The target is a GNAT family N-acetyltransferase, or possibly one domain of it. The site, approached here by a nanobody, spans neighbouring strands, the end of a helix and the loop that follows.

Target sequence: MDPRIVIHPPSPDDPHGGRRVHYDSAILGLARGESDLREFLRRAGFPGWEDADLEDPGLFRWEGGGPETWSE

Starting nanobody: QVQLQESGGGLVQPGGSLRLSCAASGSGFDILNMGWYRQAPGKQREQVATIYLVGRIIYADSVKGRFTISRDNAKNTVYLQMNSLKPEDTAVYYCNALWVNPGLGYKESWGQGTQVTVSS

Co-folded model of the target and the binder:
């Protein structure tokens, strides 16, 4: 089963950098760091957002780089 | 922009029931959560019930077991079924939505409010 949360690679088309985050077809926001990603999870209602393992491949799909990189 | 329209308020006797509706209108947005807040005169606005994008639901302790929030995604509408109403439930009920615009910013919308009065 593919993870439903996708973190896209940073794009030069996004002003001020950051990575687009989706839950299925819904955009959650443009994250510029781990704290933004966790806030997006909170707003969308994910239980355990504070402590989620951001590198768990069952929960998150990271495209173009892991959680150490947030800008080009 | 997301606009919210509440309906279903009114006057009801203690022990009675009401069903509130809140329809979201607009295009080009994704709703992260929607819910209901209430405010009685002279009191702070308080959360009543929230339903989140992923389906999580949170109720205020004072309404648990009596109120039920539900969602019709095809209509972008949430409902609040209010049973076993008490005079303490008397308030203006406001719909609230947190949503994302095409520019990737989040925004908050509030409805105009609908009065619920529980009185003998």
């Amino acid at each position: 089963m593919d993870p439903r949360i996708v973190i896209h690679p940073p794009s030069p088309d996004d002003p001020h950098g950051g990575r687009r985050v989706h839950y299925d077809s819904a955009i959650l926001g443009l994250a510029r760091g781990e704290s933004d990603l966790r806030e997006f999870l909170r707003r969308a209602g994910f239980p355990g957002w504070e402590d989620a393992d951001l590198e768990d491949p069952g929960l998150f799909r990271w495209e173009g780089g892991g959680p150490e990189t947030w800008s080009e | 922009q997301v606009q919210l329209q509440e309906s279903g308020g009114g006057l009801v006797q203690p022990g009675g029931s009401l069903r509130l509706s809140c329809a979201a209108s607009g295009s080009g947005f994704d709703i992260l959560n929607m819910g209901w807040y209430r405010q009685a005169p002279g009191k702070q606005r308080e959360q009543v019930a929230t339903i989140y994008l992923v389906g999580r639901i949170i109720y205020a302790d004072s309404v648990k077991g009596r109120f039920t929030i539900s969602r019709d995604n095809a209509k972008n509408t949430v409902y609040l079924q209010m049973n076993s109403l008490k005079p303490e439930d008397t308030a203006v009920y406001y719909c609230n939505a947190l949503w994302v615009n095409p520019g990737l910013g989040y925004k908050e919308s509030w409805g105009q409010g609908t009065q619920v009065t529980v009185s003998s």

Numbering is sequential along each chain and follows no antibody scheme. Initially, the binder's CDR1 lies against target Ala26 to Leu28, CDR2 covers the helix end around target Ala44, and all three CDRs meet target Arg43.

Each trial makes one substitution in the reference, the best design so far. All structures, and all gains, losses and neutral effects, are computational estimates rather than measurements.

## Trial 1: Asp30 to Trp

In CDR1, Asp30 touches target Ala26 and hydrogen-bonds to the Ile27 backbone. With Trp here, predicted affinity moves downward.

Trp30 rests against both target residues but loses the hydrogen bond. The pose shifts, parting binder Val100 from target Ile27 and breaking the bond from binder Tyr106 to target Arg43. The indole probably fits only by displacing the binder.

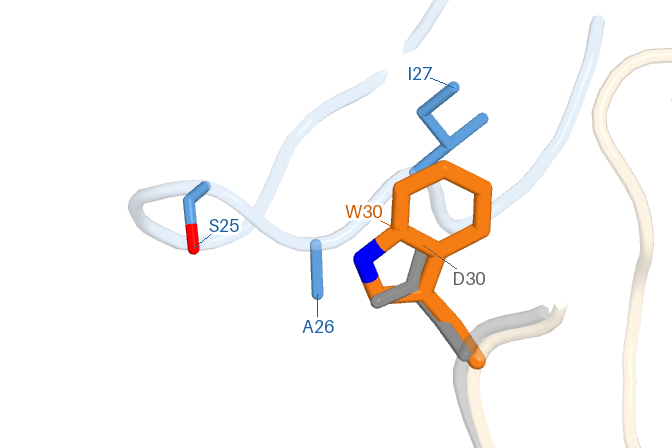
Asp30 to Trp, with the old side chain gray, the new one orange, and target Ser25, Ala26 and Ile27 blue. In every panel, a dashed line is a polar contact in that particular model; only those that persist from model to model count as bonds in the text.

## Trial 2: Tyr106 to Trp

Tyr106, in CDR3, lies against target Arg43 and hydrogen-bonds to it. The Trp form is predicted to grip the target far less tightly.

No reliable pose emerges, so there are no new contacts to inspect. The double ring may be too bulky here.

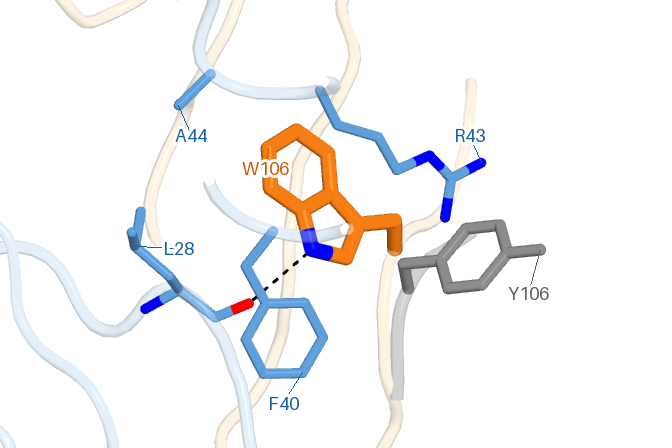
Tyr106 to Trp beside target Leu28, Phe40 and Arg43.

## Trial 3: Val54 to Arg

Val54, in CDR2, contacts target Tyr23, Ala44, Gly45 and Phe46, and shares a backbone hydrogen bond with Ala44. With the change to Arg, the modelled interaction is severely undermined.

The binder cannot be placed with confidence. A charged group plausibly suits this largely nonpolar patch poorly.

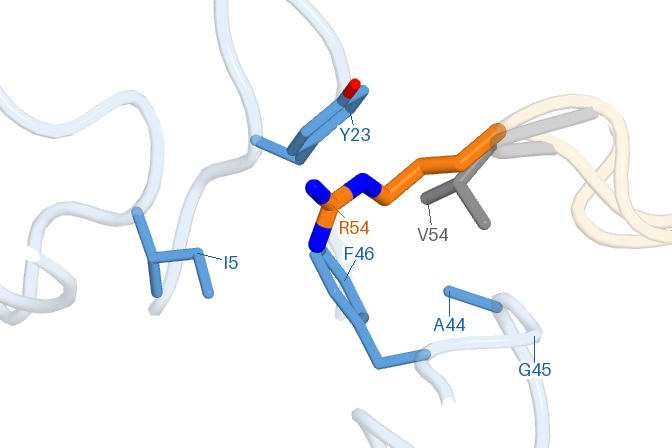
Val54 to Arg, laid onto the reference pose, near target Ile5, Tyr23 and Phe46.

## Trial 4: Tyr52 to Trp

Tyr52 of CDR2 covers target Arg43, Ala44 and Gly45 at the helix end. Under substitution by Trp, computed affinity drops sharply.

The binding geometry becomes uncertain. Aromatic character alone seems insufficient, perhaps because the shape or hydroxyl of Tyr matters.

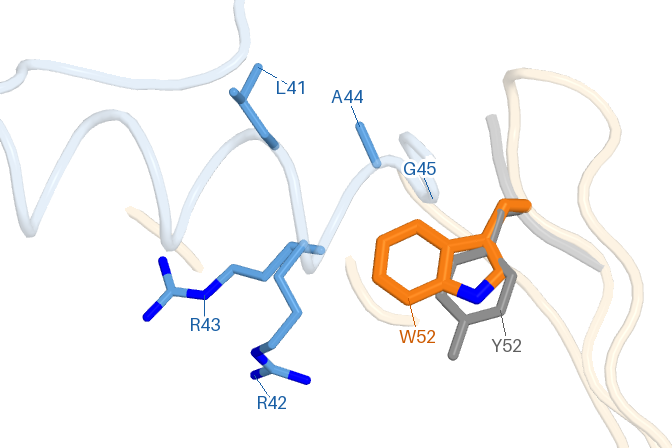
Tyr52 to Trp, overlaid on the reference pose, with target Leu41 through Gly45.

## Trial 5: Leu53 to Trp

Leu53, also in CDR2, touches target Tyr23 and Ala44, bonding backbone to backbone with the latter. The Trp form is expected to hold the target much more weakly.

No dependable complex is found. The space that takes Leu may be too small for an indole.

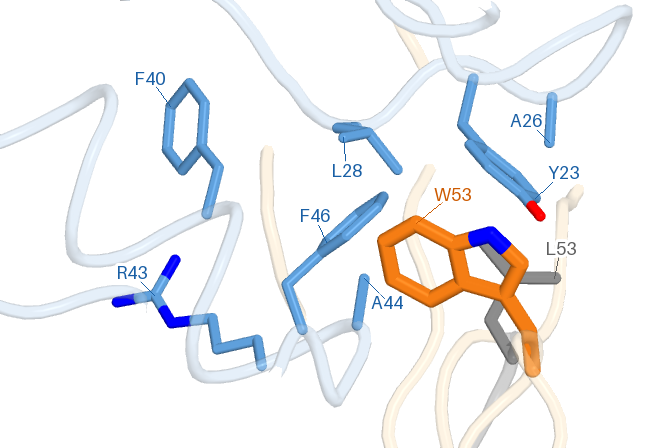
Leu53 to Trp, placed on the reference pose, among target Tyr23, Leu28 and Ala44.

## Trial 6: Arg56 to Leu

Arg56 in CDR2 contacts only target Gly45. With Leu in its place, the predicted interaction is essentially undisturbed.

Leu56 makes the same contact, suggesting that the charge contributes little. The starting design remains the reference.

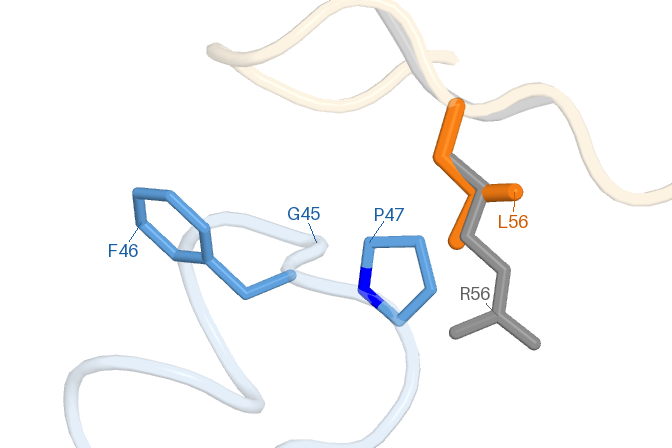
Arg56 to Leu near target Gly45, Phe46 and Pro47.

## Trial 7: Tyr52 to Leu

Leu replaces the binder ring lying over target Arg43 to Gly45. Predicted affinity falls steeply.

The variant has no well-defined pose. A branched aliphatic group probably cannot reproduce the broad, flat face that Tyr presents to the helix end.

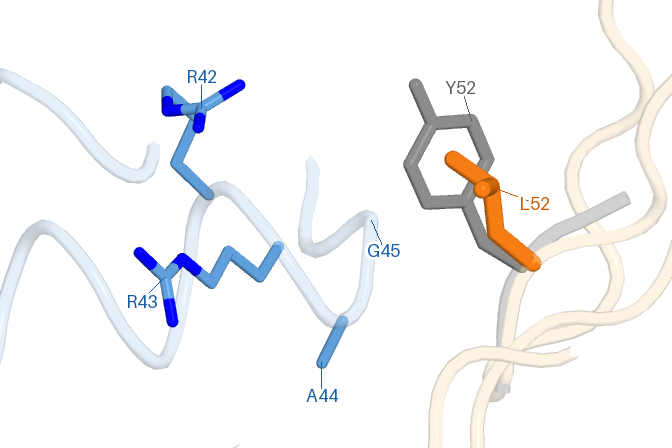
Tyr52 to Leu beside target Arg42 through Gly45.

## Trial 8: Asp30 to Thr

Thr replaces the binder Asp that touches target Ala26 and bonds to the Ile27 backbone. This form is predicted to grip the target more tightly.

Thr30 keeps the hydrogen bond and packs against target Ile27, although binder Val100 loses contact with that residue. Unlike Trp, a small side chain with a hydroxyl and a methyl seems able to bond and pack at once. Thr30 enters the reference.

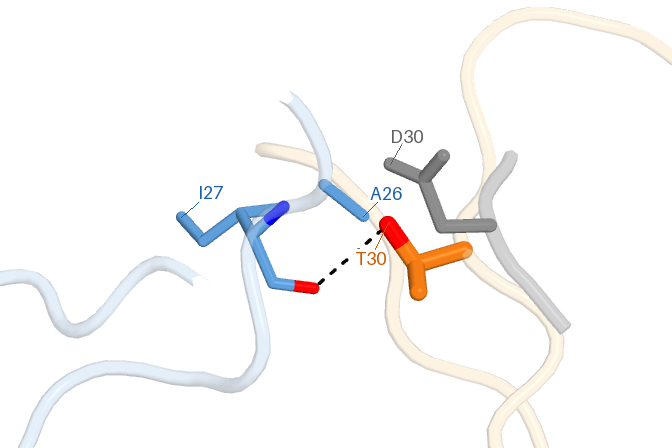
Asp30 to Thr next to target Ala26 and Ile27.

## Trial 9: Tyr52 to Asp

Asp puts a short, acidic side chain where binder Tyr52 meets target Arg43 to Gly45. The computed interaction is badly weakened.

No trustworthy pose results. Asp can pair with Arg in principle, but any such attraction apparently fails to make up for the ring.

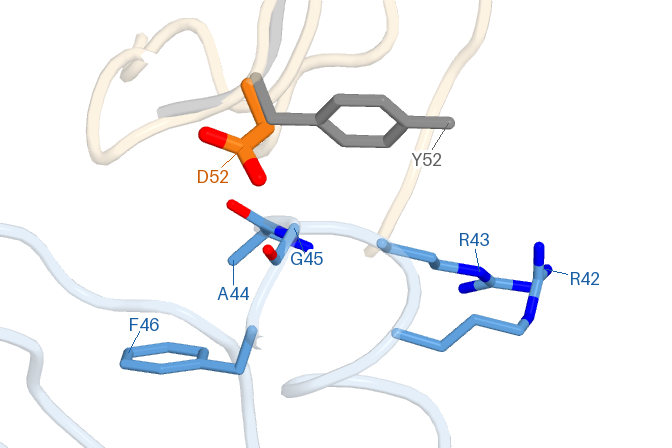
Tyr52 to Asp, superimposed on the reference pose, with target Arg42 through Phe46.

## Trial 10: Leu53 to Gln

Binder Leu53, against target Tyr23 and Ala44, becomes Gln, similar in size but polar. Expected affinity moves far downward.

The binder's placement is unresolved. Bulk is an unlikely explanation; more plausibly, an amide is costly to bury on this nonpolar surface.

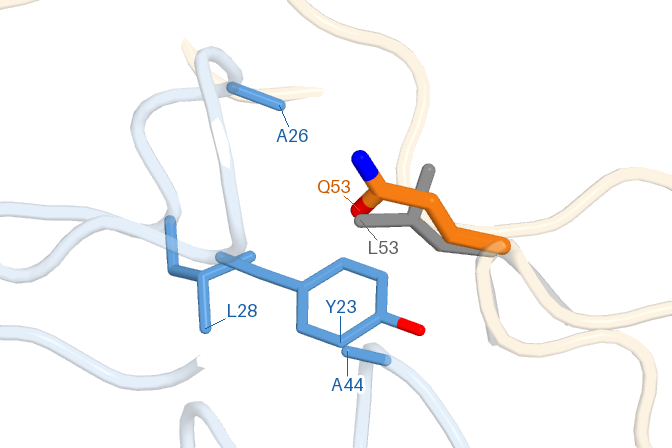
Leu53 to Gln, laid onto the reference pose, near target Tyr23, Leu28 and Ala44.

## Trial 11: Leu53 to Tyr

Tyr now replaces the same binder Leu beside target Tyr23 and Ala44. This form has a much looser predicted grip.

Tyr53 retains both contacts and the backbone bond, and adds target Ala26. Binder Leu32 gains target Ala44, while binder Val54 loses target Tyr23. The ring may disturb its neighbour's packing, but the contacts do not explain so large a loss.

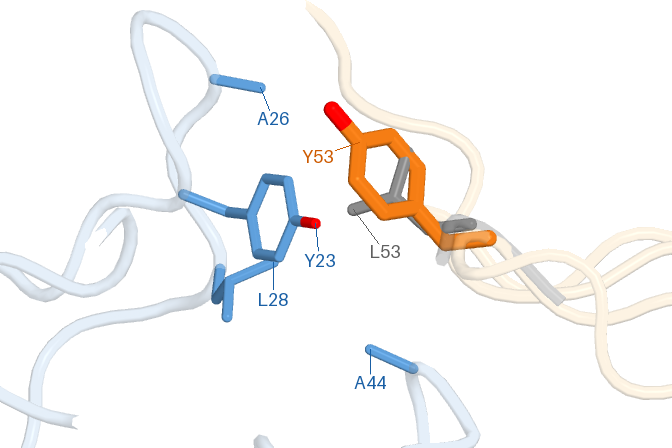
Leu53 to Tyr among target Tyr23, Ala26, Leu28 and Ala44.

## Trial 12: Tyr52 to Val

Small, branched Val takes the place of binder Tyr52 over target Arg43 to Gly45. The modelled interaction is strongly undermined.

Again no convincing pose appears. Since larger, aliphatic and acidic replacements all fare poorly, this surface seems to select for Tyr quite specifically.

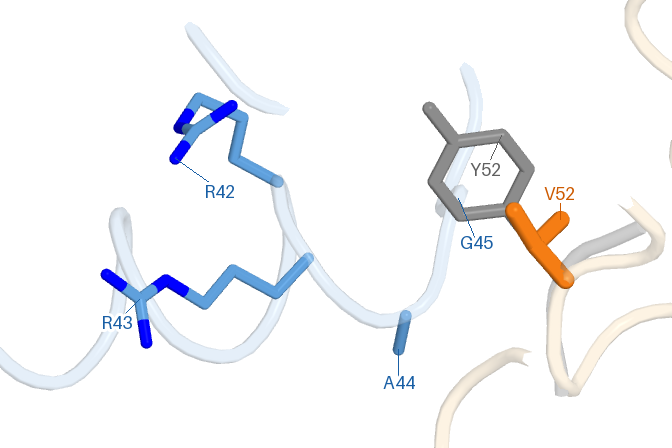
Tyr52 to Val with target Arg42 through Gly45.

## Trial 13: Val54 to Met

Binder Val54 sits against target Tyr23 and Ala44 to Phe46. Under substitution by Met, predicted affinity moves upward.

Met54 preserves those contacts and the backbone bond to target Ala44, and also reaches target Ile5. Arg is long too, so the benefit probably comes from reach combined with nonpolar character. Met54 joins Thr30 in the reference.

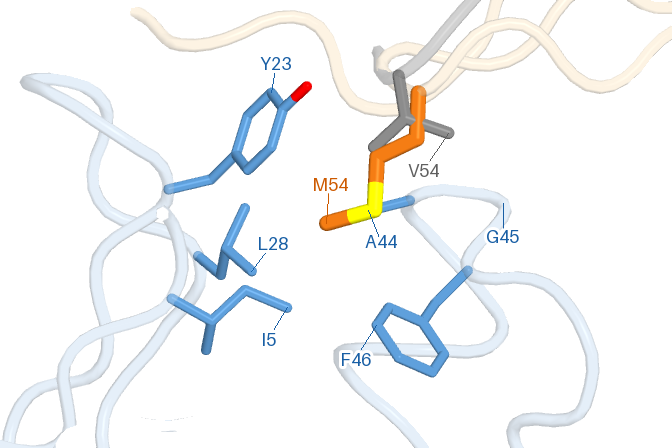
Val54 to Met among target Ile5, Tyr23, Ala44 and Phe46.

## Trial 14: Tyr106 to His

In the current reference, binder Tyr106 contacts target Leu28, Phe40 and Arg43, and hydrogen-bonds to the Leu28 backbone. The His form is predicted to grip far more tightly.

His106 keeps the Leu28 bond and Phe40 contact while also hydrogen-bonding to Arg43. Binder Val100 gains target Leu28, and binder Thr30 recovers packing against target Ile27 that had lapsed in the reference. A compact ring with two nitrogens may be well suited to bridging strand and helix. His106 is carried forward.

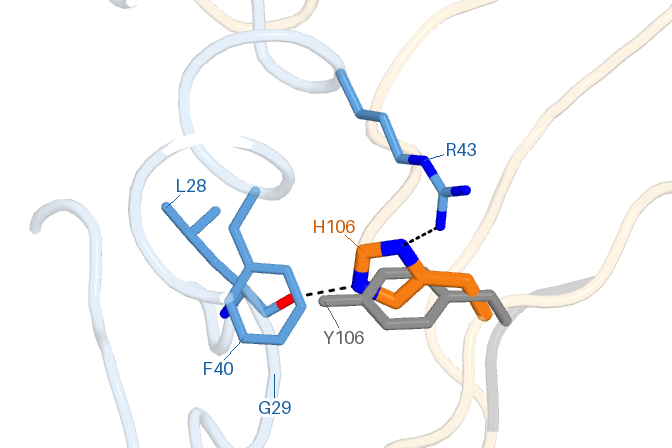
Tyr106 to His beside target Leu28, Phe40 and Arg43.

## Trial 15: Leu32 to Gly

Leu32 in CDR1 touches target Leu28 and Arg43. With its side chain removed by the change to Gly, the computed interaction is greatly weakened.

Gly32 makes no lasting contact. Although binder His106 gains packing against target Arg43, binder Thr30 and Leu53 lose their bonds to the target backbone, and Met54 no longer reaches target Ile5. Leu32 likely helps seat the whole interface, though Gly may also loosen the loop. The reference keeps Leu.

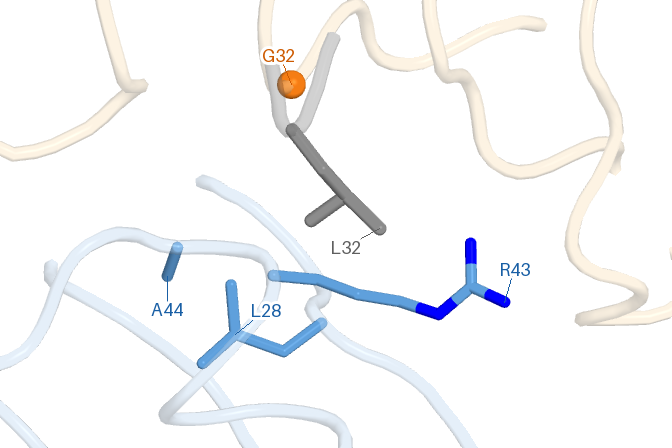
Leu32 to Gly near target Leu28, Arg43 and Ala44.

## Trial 16: His106 to Trp

Binder His106 bonds to target Arg43 and the Leu28 backbone, and touches Phe40. With Trp here, predicted affinity declines sharply.

Trp106 lies against target Glu39, Phe40 and Arg43 but forms neither hydrogen bond. Packing apparently cannot replace those polar links, consistent with the earlier Trp result at this position.

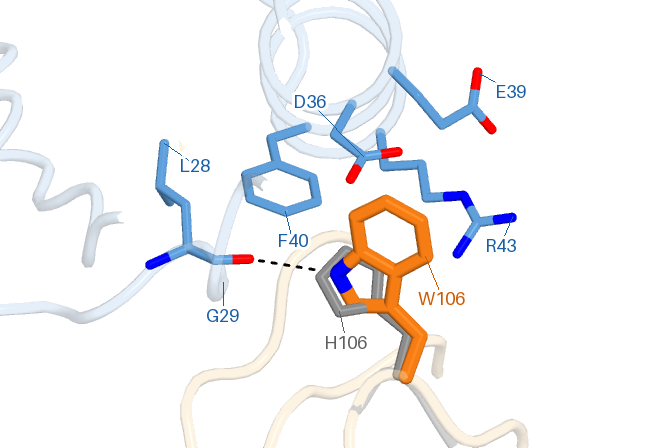
His106 to Trp with target Leu28, Glu39, Phe40 and Arg43.

## What the target favors

The best design carries Asp30 to Thr, Val54 to Met and Tyr106 to His. It has a confidently modelled interface and is predicted to bind far better than the start.

Final sequence: QVQLQESGGGLVQPGGSLRLSCAASGSGFTILNMGWYRQAPGKQREQVATIYLMGRIIYADSVKGRFTISRDNAKNTVYLQMNSLKPEDTAVYYCNALWVNPGLGHKESWGQGTQVTVSS

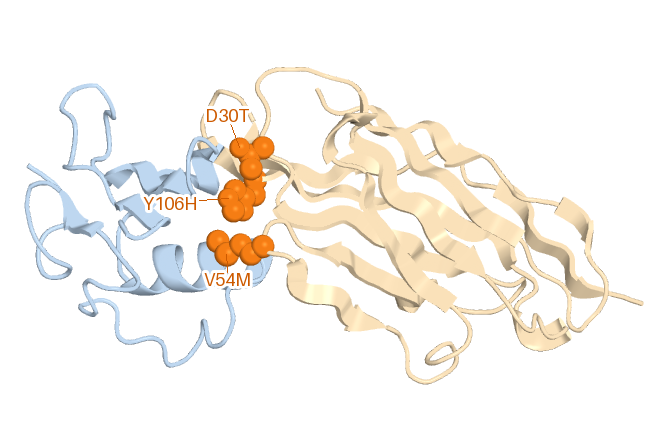
The final complex, with the target pale blue, the binder pale orange, and the substituted side chains Thr30, Met54 and His106 as orange spheres.

The predictions favor a binder that surrounds target Arg43 and holds the exposed backbone nearby. Binder Leu32, Tyr52 and Leu98 pack against Arg43, and Asn33 bonds to its backbone. Binder Leu104 also meets target Arg20, Ile27 and Leu30, though its contribution, like those of Asn33, Leu98 and Val100, is untested.

Along the target strand, the favored side chains are modest in size and able to hydrogen-bond: Thr at binder position 30 and His at 106. In CDR2, the preference is for Tyr at 52, a medium nonpolar Leu at 53 and a long nonpolar Met at 54, the last two bonding through their backbones to target Ala44. Position 56 accepts either Arg or Leu.

The predictions argue against Trp at binder positions 30, 52, 53 and 106, polar or aromatic replacements at 53, Arg at 54, and giving up Leu32 or Tyr52. Added contact appears to help when the surrounding packing and backbone hydrogen bonds largely survive.